The target was a ferrous iron transporter FeoA-like domain-containing protein from Bacillota.

Target sequence: MKLTDTNSGTQYLVEEIQLELATKRRLESLGMTEGSKIYVMRKKRNGAVIIKIRGTRFALGREIVSGIQVRERTEKRDLT

Starting antibody Fv, numbered sequentially along each chain: VH: QITLKESGPTLVKPTQTLTLTCTVSGFSLTKRDIHWIRQPPGKALEWLGVIAPDLIIAYNAAFMSRLTITKDNSKNQVVLTMNNMDPVDTATYYCARQAGTTLYLDYWGQGTLVTVSS VL: DIQMTQSPSSLSASVGDRVTITCKASQDIYRKLAWYQQKPGKAPKLLIYDASSRFTGVPDRFSGSGYGTDFTFTISSLQPEDIATYFCQQGLRLPLTFGQGTKLEIK

Here is the predicted structure of the unmutated complex.
């Protein structure tokens, strides 16, 4: 699913970053890579999304959010 | 010549909002990330946040929602806004440029001391 | 968050001495470590990045080494102008975190 379609208060894993290479590299340098665990904090009406990765909050605009594919995390109790 | 310079008030009262401007020269804000860092008197440096060319913005979660970073590429300015100032926020505030895609800070502004008191 | 622990907290040495400062990360940061020099009342200056690479214009007497969690910063022959506080910083991930600093004084 796209990050645009996520629910606030839920954790996800980043599956793919489908953005221009320079933008993708910048996200990676700041700590968002494929396989990153993210917590969706808030979704704004303009399409921007606030997420948390470890001790950092990211404010991502609509164009950035639309290029990020995520999946829901399985509950810790359910991990094998 | 690469330069960064912080400007804004040097004295702020408790509960007020601090606004600091970082004016850059010798490079483009369309190509470089700008960080904000502070240093309380006699204490360790503390990272506040970063704004990247693509308007990817990251904040230290320890400051909750008190921080806002914006920029104007055409004016070569990055702006830090910090709400609800408290005397413990007294510090020298720096802006600094990120060295490419690595998380090192290659050029720093001179810093501006912000004192928070009645 | 990655904690950076620096030692010693202060150090006194004579001109010409070899000075060694250590920095320990709370988890593996590979070689993603920088060293900064900060003179009183001045901004930090980048000296070493990626554990061992000297930044532009940095004298040869400054060097760094290490990988993983344990890192060393060395001044091979202390000069009077090297009076400063020295900090490490991990560059692996946000939030950026800094060592507490080592205040270096000349005897």
């Amino acid at each position: 699913m796209k990050l645009t379609d996520t629910n606030s208060g839920t954790q996800y894993l980043v599956e793919e970053i489908q953005l221009e290479l320079a933008t993708k590299r910048r996200l990676e340098s700041l700590g968002m890579t494929e396989g990153s665990k993210i917590y969706v904090m808030r979704k704004k009406r303009n399409g921007a999304v606030i997420i948390k990765i470890r001790g950092t909050r990211f404010a991502l605009g609509r164009e950035i959010v639309s290029g990020i594919q995520v999946r829901e995390r399985t509950e810790k109790r359910d991990l094998t | 010549q690469i330069t960064l310079k912080e400007s804004g008030p040097t004295l702020v009262k408790p509960t007020q909002t601090l606004t600091l401007t970082c004016t850059v020269s010798g490079f483009s804000l369309t190509k470089r990330d700008i960080h904000w860092i502070r240093q309380p008197p006699g204490k360790a440096l503390e990272w506040l946040g970063v704004i990247a060319p693509d308007l990817i913005i990251a904040y230290n979660a320890a400051f909750m929602s008190r921080l806002t970073i914006t920029k104007d590429n055409s004016k070569n300015q990055v702006v830090l806004t910090m709400n609800n100032m408290d005397p413990v926020d007294t510090a020298t505030y720096y802006c600094a440029r990120q060295a490419g895609t690595t998380l090192y800070l290659d050029y720093w502004g001179q810093g501006t001391l912000v004192t928070v008191s009645s | 968050d990655i904690q950076m622990t620096q030692s010693p907290s202060s150090l006194s040495a004579s001109v010409g001495d070899r000075v060694t400062i250590t920095c320990k990360a709370s988890q593996d940061i590979y070689r993603k470590l920088a060293w900064y020099q900060q003179k009183p009342g001045k901004a930090p200056k980048l000296l070493i990045y990626d554990a061992s690479s000297r930044f532009t214009g940095v004298p040869d007497r400054f060097s760094g080494s290490g990988y993983g969690t344990d890192f060393t910063f060395t001044i091979s022959s202390l000069q009077p102008e090297d009076i400063a506080t020295y900090f490490c910083q991990q560059g692996l991930r946000l939030p950026l975190t800094f060592g507490q600093g080592t205040k270096l004084e000349i005897k």

All structures here were computed, and every outcome came from comparing predicted interfaces rather than from measurement.

## Design 1: heavy P53L

Heavy P53L, in CDR-H2, was predicted to be neutral. Proline had rested against target Arg26, and leucine reached target Thr23 as well. Heavy Leu55 gained contacts with target Gly61 and Glu63, but heavy Asp54 lost its hydrogen bond to Thr23 and its salt bridge to Arg26. These changes may have cancelled, and the starting Fv remained the current lead.

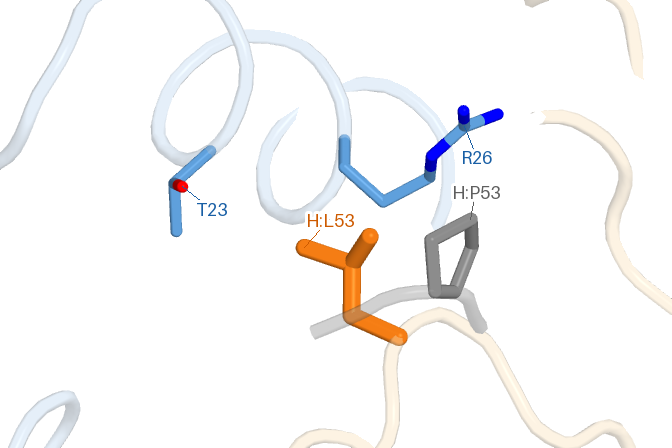
Heavy P53L beside target Thr23 and Arg26, with the old side chain gray, the new one orange and target residues blue. The close-ups each come from a single predicted structure, whose polar contacts are dashed; the text goes by what most predictions agree on, which may be fewer bonds.

## Design 2: light R93Y

With light R93Y, in CDR-L3, the antibody was about as likely to bind, by the model. Tyrosine kept the packing against target Arg54 while removing a close pairing of positive charges, and heavy Trp47 came to touch target Thr56. That repulsion apparently cost little, and the substitution was not kept.

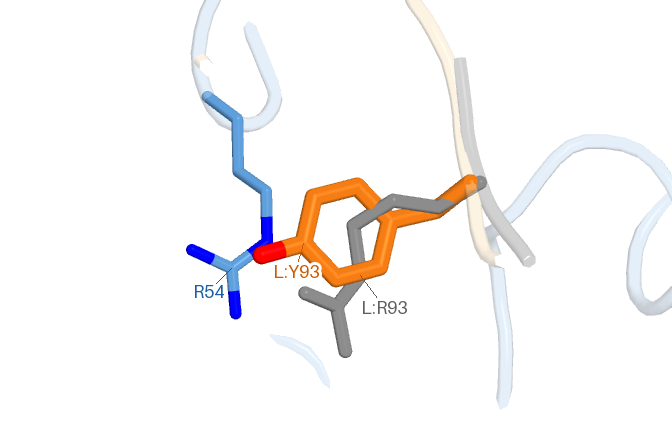
Light R93Y next to target Arg54.

## Design 3: heavy D54L

The prediction for heavy D54L was neutral, leaving the current lead unchanged. Aspartate's hydrogen bond to target Thr23 and salt bridge to target Arg26 gave way to nonpolar contact with Thr23 and Ile64. Backbone hydrogen bonds also appeared from heavy Lys31 to Arg26 and from heavy Leu55 to target Gly61, suggesting a roughly even trade.

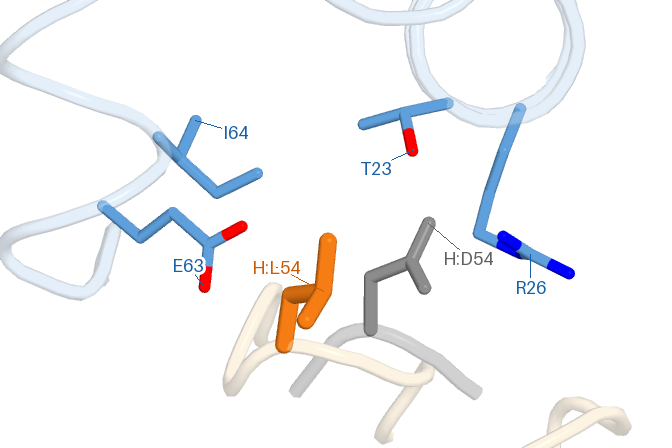
Heavy D54L among target Thr23, Arg26, Glu63 and Ile64.

## Design 4: heavy L105F

Heavy L105F, in CDR-H3, was predicted to be beneficial and became the current lead. Neither side chain made a steady contact with the target. The one gain lay elsewhere, a backbone hydrogen bond from heavy Leu67 to target Arg57. The effect may have been indirect, as the contacts offered no clear explanation.

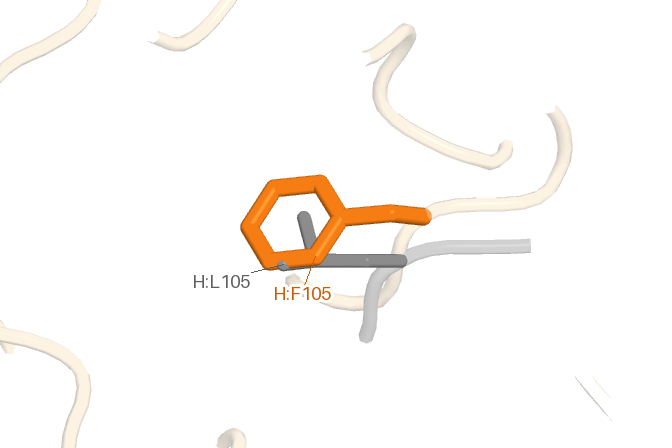
Heavy L105F, with no target residue near enough to draw.

## Design 5: heavy A52L/L55P/T101G

Combining heavy A52L/L55P/T101G made binding more likely, by the model, and all three were carried forward. Heavy Leu52 kept alanine's contact with target Arg26 and extended to target Leu30, although heavy Ile56 lost contact with Arg26. Heavy Leu55 had only grazed target residues 59 to 61, whereas proline made a main-chain hydrogen bond with Gly61 and nestled against Gly61, Glu63 and Ile64. In CDR-H3, glycine gave up threonine's faint contact with target Ser29.

Fuller packing along CDR-H2, perhaps with a stiffer loop, was a plausible cause, but no single substitution could be credited.

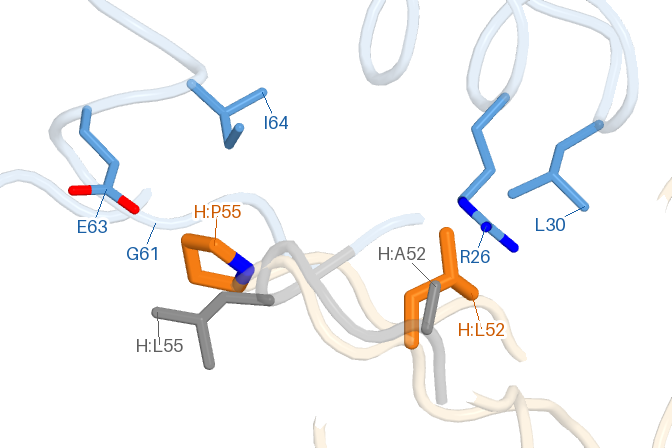
Heavy A52L/L55P with target Arg26, Leu30, Gly61, Glu63 and Ile64.

## Design 6: heavy Y59D

Heavy Y59D was predicted to be strongly deleterious and was dropped. Aspartate preserved the main-chain hydrogen bond and packing with target Arg57 and even added a salt bridge to it. Heavy Ser65 and Trp47 also gained contacts. However, heavy Met64 lost its backbone hydrogen bond to Arg57, and heavy Pro55 came away from target Glu63 and Ile64. The new charge pair may have come at the expense of the loop's overall fit.

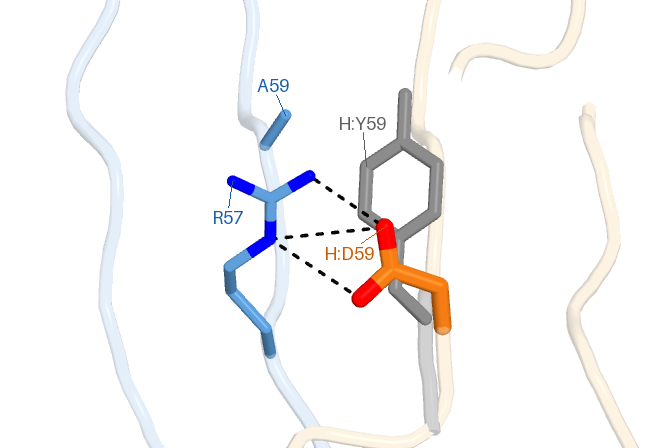
Heavy Y59D beside target Arg57 and Ala59.

## Design 7: heavy I56F/A58K and light L94K

Heavy I56F/A58K together with light L94K left the antibody far less likely to bind, by the model. In the current lead, heavy Ile56 lay against target Leu27, Leu60 and Ile64, heavy Ala58 against target Phe58, and light Leu94 against target Leu30 and Thr56. The variant could not be placed reliably on the target and was discarded. A bulky ring and two charges probably suited this largely nonpolar surface poorly, though their effects could not be separated.

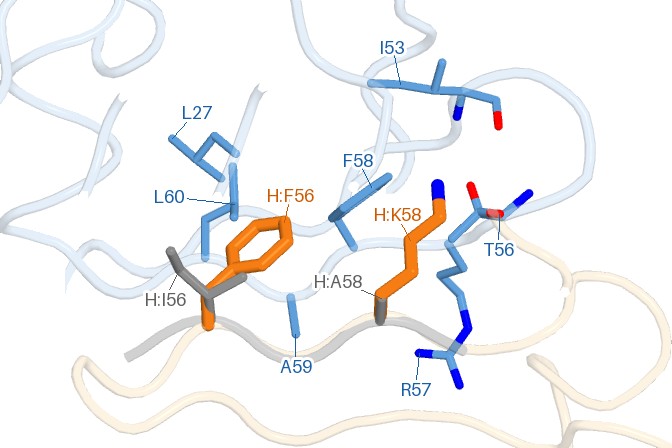
Heavy I56F/A58K laid onto the earlier design's pose, near target Leu27, Thr56, Phe58 and Leu60.

## Design 8: heavy D54I

Heavy D54I came out as beneficial in the prediction and joined the current lead. Isoleucine gave up the hydrogen bond to target Thr23 and the salt bridge to target Arg26, packing against Thr23 instead, while light Leu94 gained contact with target Phe58. Leucine at heavy position 54 had been neutral, so hydrophobicity alone seemed insufficient. Either the β-branched shape or the remodelled loop around it may have made the difference.

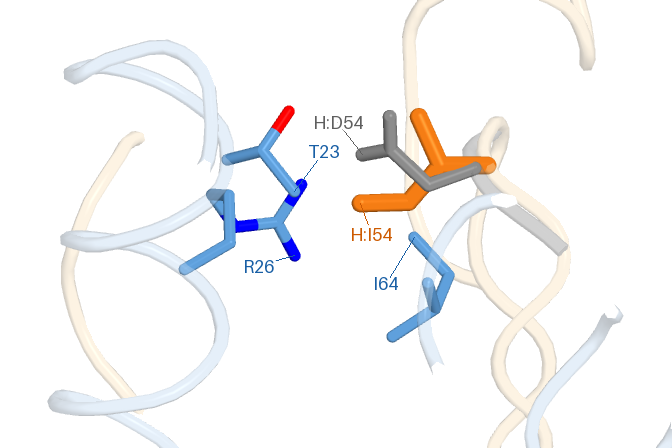
Heavy D54I with target Thr23, Arg26 and Ile64.

## Design 9: heavy L52D

By the model, heavy L52D made binding much less likely, so leucine stayed. It had lain against target Arg26 and Leu30, and with aspartate no dependable binding arrangement emerged. Although an acid might seem a natural partner for Arg26, it probably sacrificed nonpolar packing and put a poorly solvated charge beside Leu30.

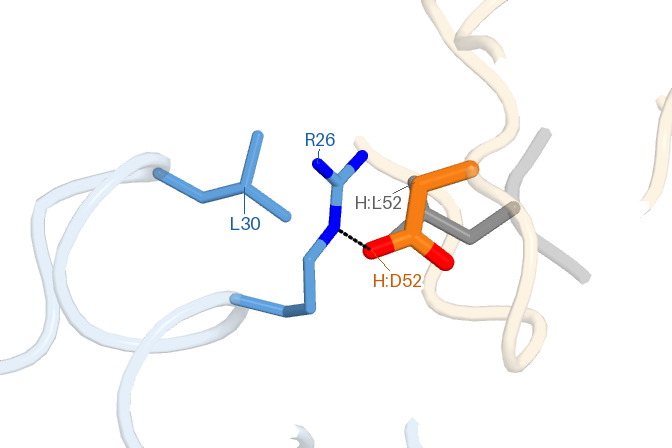
Heavy L52D near target Arg26 and Leu30.

## Design 10: heavy P55I

A strongly deleterious effect was predicted for heavy P55I, and it was not retained. Isoleucine kept the main-chain hydrogen bond and packing with target Gly61 but lost target Glu63 and Ile64. Leucine had also engaged this site only loosely, suggesting that proline's compact ring and restricted backbone fitted the start of this target helix better than a larger aliphatic group.

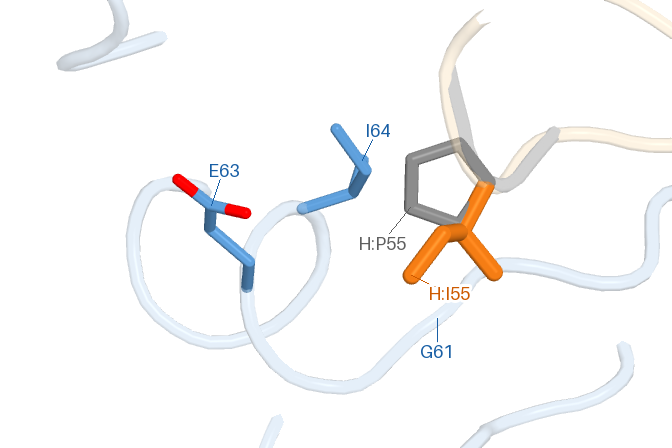
Heavy P55I beside target Gly61, Glu63 and Ile64.

## Design 11: heavy P53V

Heavy P53V was predicted to be deleterious, and the current lead stood. Proline only brushed target Arg26, and valine made no lasting contact. The neighbours suffered, with heavy Ile54 losing its packing on target Thr23 and heavy Pro55 its packing on target Gly61. Proline may have helped shape this version of the loop, although the starting loop had tolerated leucine.

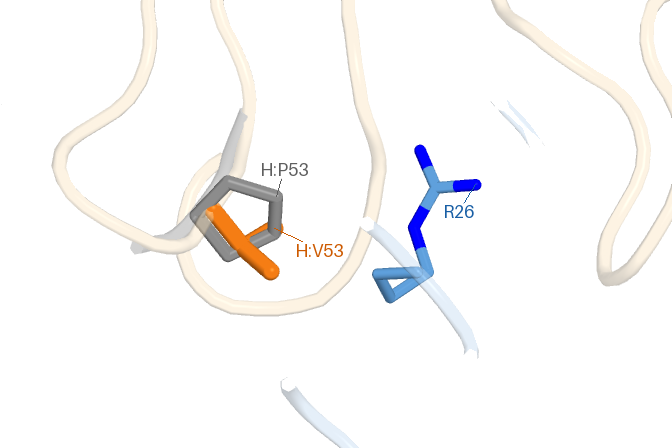
Heavy P53V near target Arg26.

## Design 12: heavy Q98E

Heavy Q98E, in CDR-H3, left the modelled likelihood of binding essentially unchanged and was not kept. Glutamate turned a marginal contact with target Arg26 into a salt bridge. That arginine already paired with heavy Asp33, so a second acid may have gained no more than it cost in lost hydration.

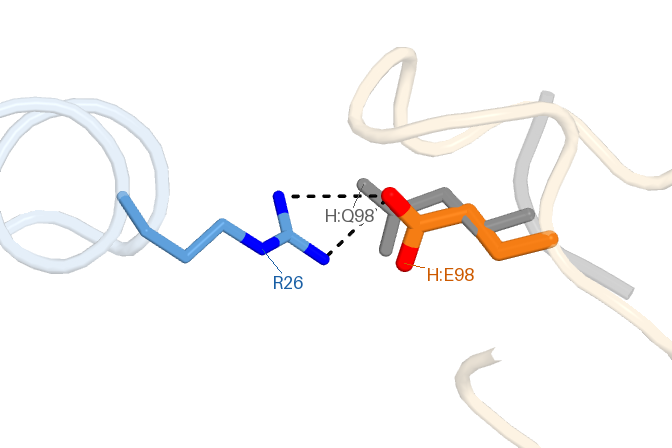
Heavy Q98E with target Arg26.

## Design 13: heavy D33T/Y59E and light P95H

The combination of heavy D33T/Y59E and light P95H was predicted to be highly deleterious and was set aside. Heavy Thr33 made a hydrogen bond to target Arg26 in place of a salt bridge. Heavy Glu59 kept the main-chain bond to target Arg57 and added a salt bridge. Light His95 exchanged proline's packing on target Gly55 for a backbone hydrogen bond to target Thr56, while light Leu94 lost its own bond to that residue.

Some new packing elsewhere did not compensate. The blame could not be assigned, but an acid at heavy position 59 had again appeared in a much poorer design.

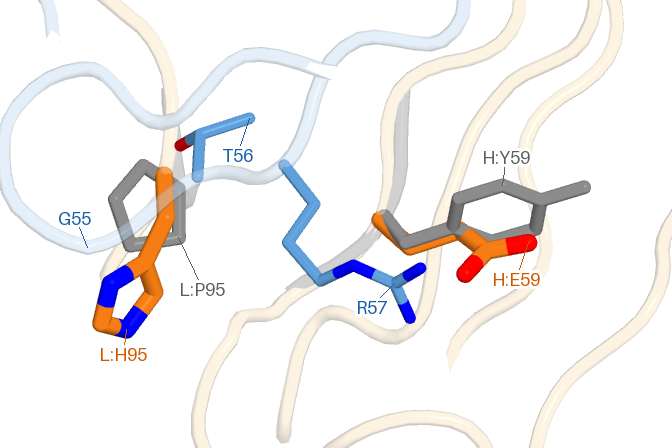
Heavy Y59E and light P95H with target Gly55, Thr56 and Arg57.

## Design 14: heavy I34V

Heavy I34V, in CDR-H1, was neutral in the prediction and was not carried forward. Neither residue steadily touched the target. Light Arg93 picked up packing against target Arg54, with no evident benefit.

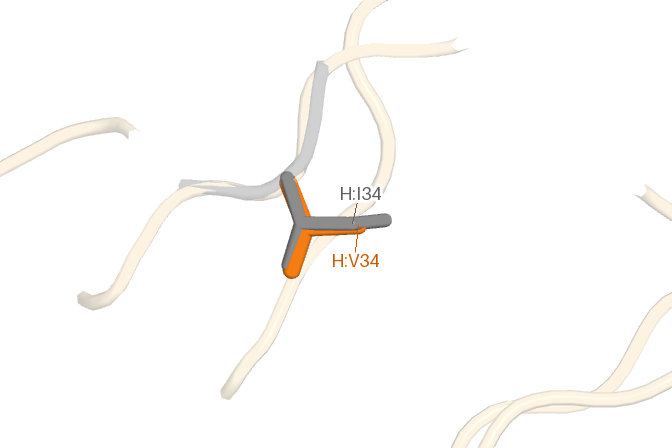
Heavy I34V, with no target residue close enough to show.

## Design 15: heavy I54N

With heavy I54N, the antibody was far less likely to bind, by the model, and isoleucine stayed. Asparagine replaced the packing on target Thr23 with a hydrogen bond. It offered neither the nonpolar contact of isoleucine or leucine nor aspartate's salt bridge to target Arg26, which may explain the size of the loss.

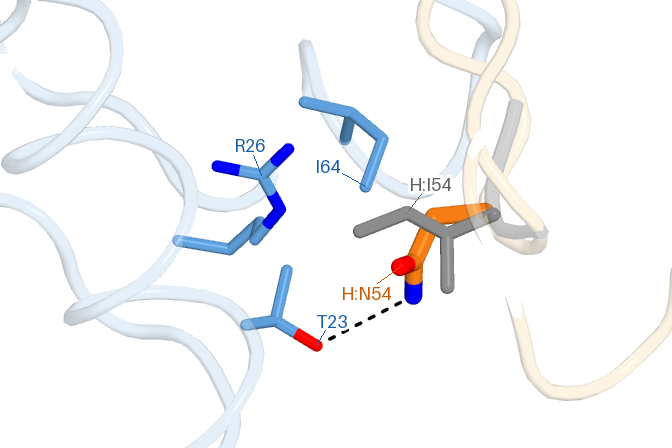
Heavy I54N among target Thr23, Arg26 and Ile64.

## Design 16: heavy I56R

Heavy I56R was predicted to be severely deleterious and was rejected. Isoleucine had occupied the patch formed by target Leu27, Leu60 and Ile64, and the arginine variant yielded no trustworthy complex. A long, charged side chain presumably could not be accommodated among these aliphatic residues.

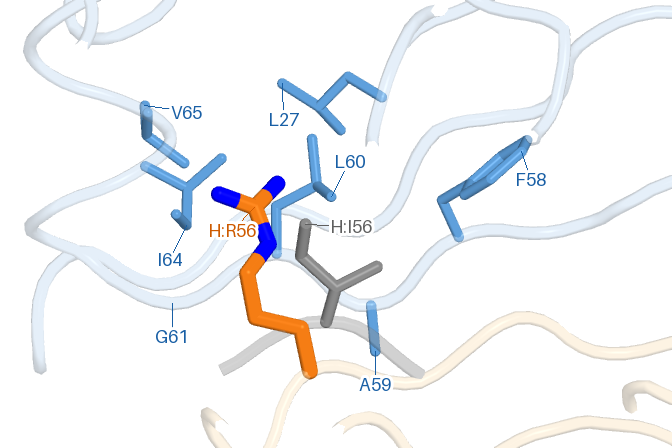
Heavy I56R laid onto the earlier design's pose, near target Leu27, Phe58, Leu60 and Ile64.

## The final design and what the target favored

The best overall was design 8, carrying heavy A52L/D54I/L55P/T101G/L105F with an unchanged light chain. By the model, it was far more likely to bind than the starting Fv, and its interface was predicted with confidence.

Final sequence: VH: QITLKESGPTLVKPTQTLTLTCTVSGFSLTKRDIHWIRQPPGKALEWLGVILPIPIIAYNAAFMSRLTITKDNSKNQVVLTMNNMDPVDTATYYCARQAGGTLYFDYWGQGTLVTVSS VL: DIQMTQSPSSLSASVGDRVTITCKASQDIYRKLAWYQQKPGKAPKLLIYDASSRFTGVPDRFSGSGYGTDFTFTISSLQPEDIATYFCQQGLRLPLTFGQGTKLEIK

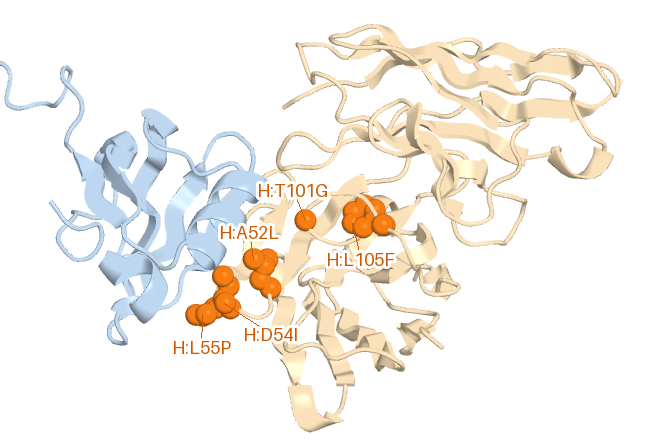
The final complex, with the target pale blue, the binder pale orange and side chains that differ from the start as orange spheres.

The predictions favored an interface built mainly on CDR-H2. Heavy Ile57 and Tyr59 paired through their backbones with target strand residues Ala59 and Arg57, flanked by main-chain bonds from heavy Pro55 to target Gly61 and from heavy Ala61 to target Gly55.

Around that pairing, the preferred side chains were nonpolar. On the heavy chain, these were leucine at 52 reaching target Leu30, isoleucine at 54 on target Thr23, proline at 55 against target Glu63 and Ile64, and isoleucine at 56 on target Leu27, Leu60 and Ile64. Heavy Ala58 and light Leu94 covered target Phe58, and heavy Asp33 supplied the salt bridge to target Arg26. Heavy Pro53 and Phe105 seemed to help indirectly.

The predictions argued against charge at heavy 52 or 56, asparagine at heavy 54, an acid at heavy 59, and β-branched replacements for the two CDR-H2 prolines. No design that added a salt bridge improved predicted binding, so close nonpolar packing on a well-shaped loop appeared to be the more productive route.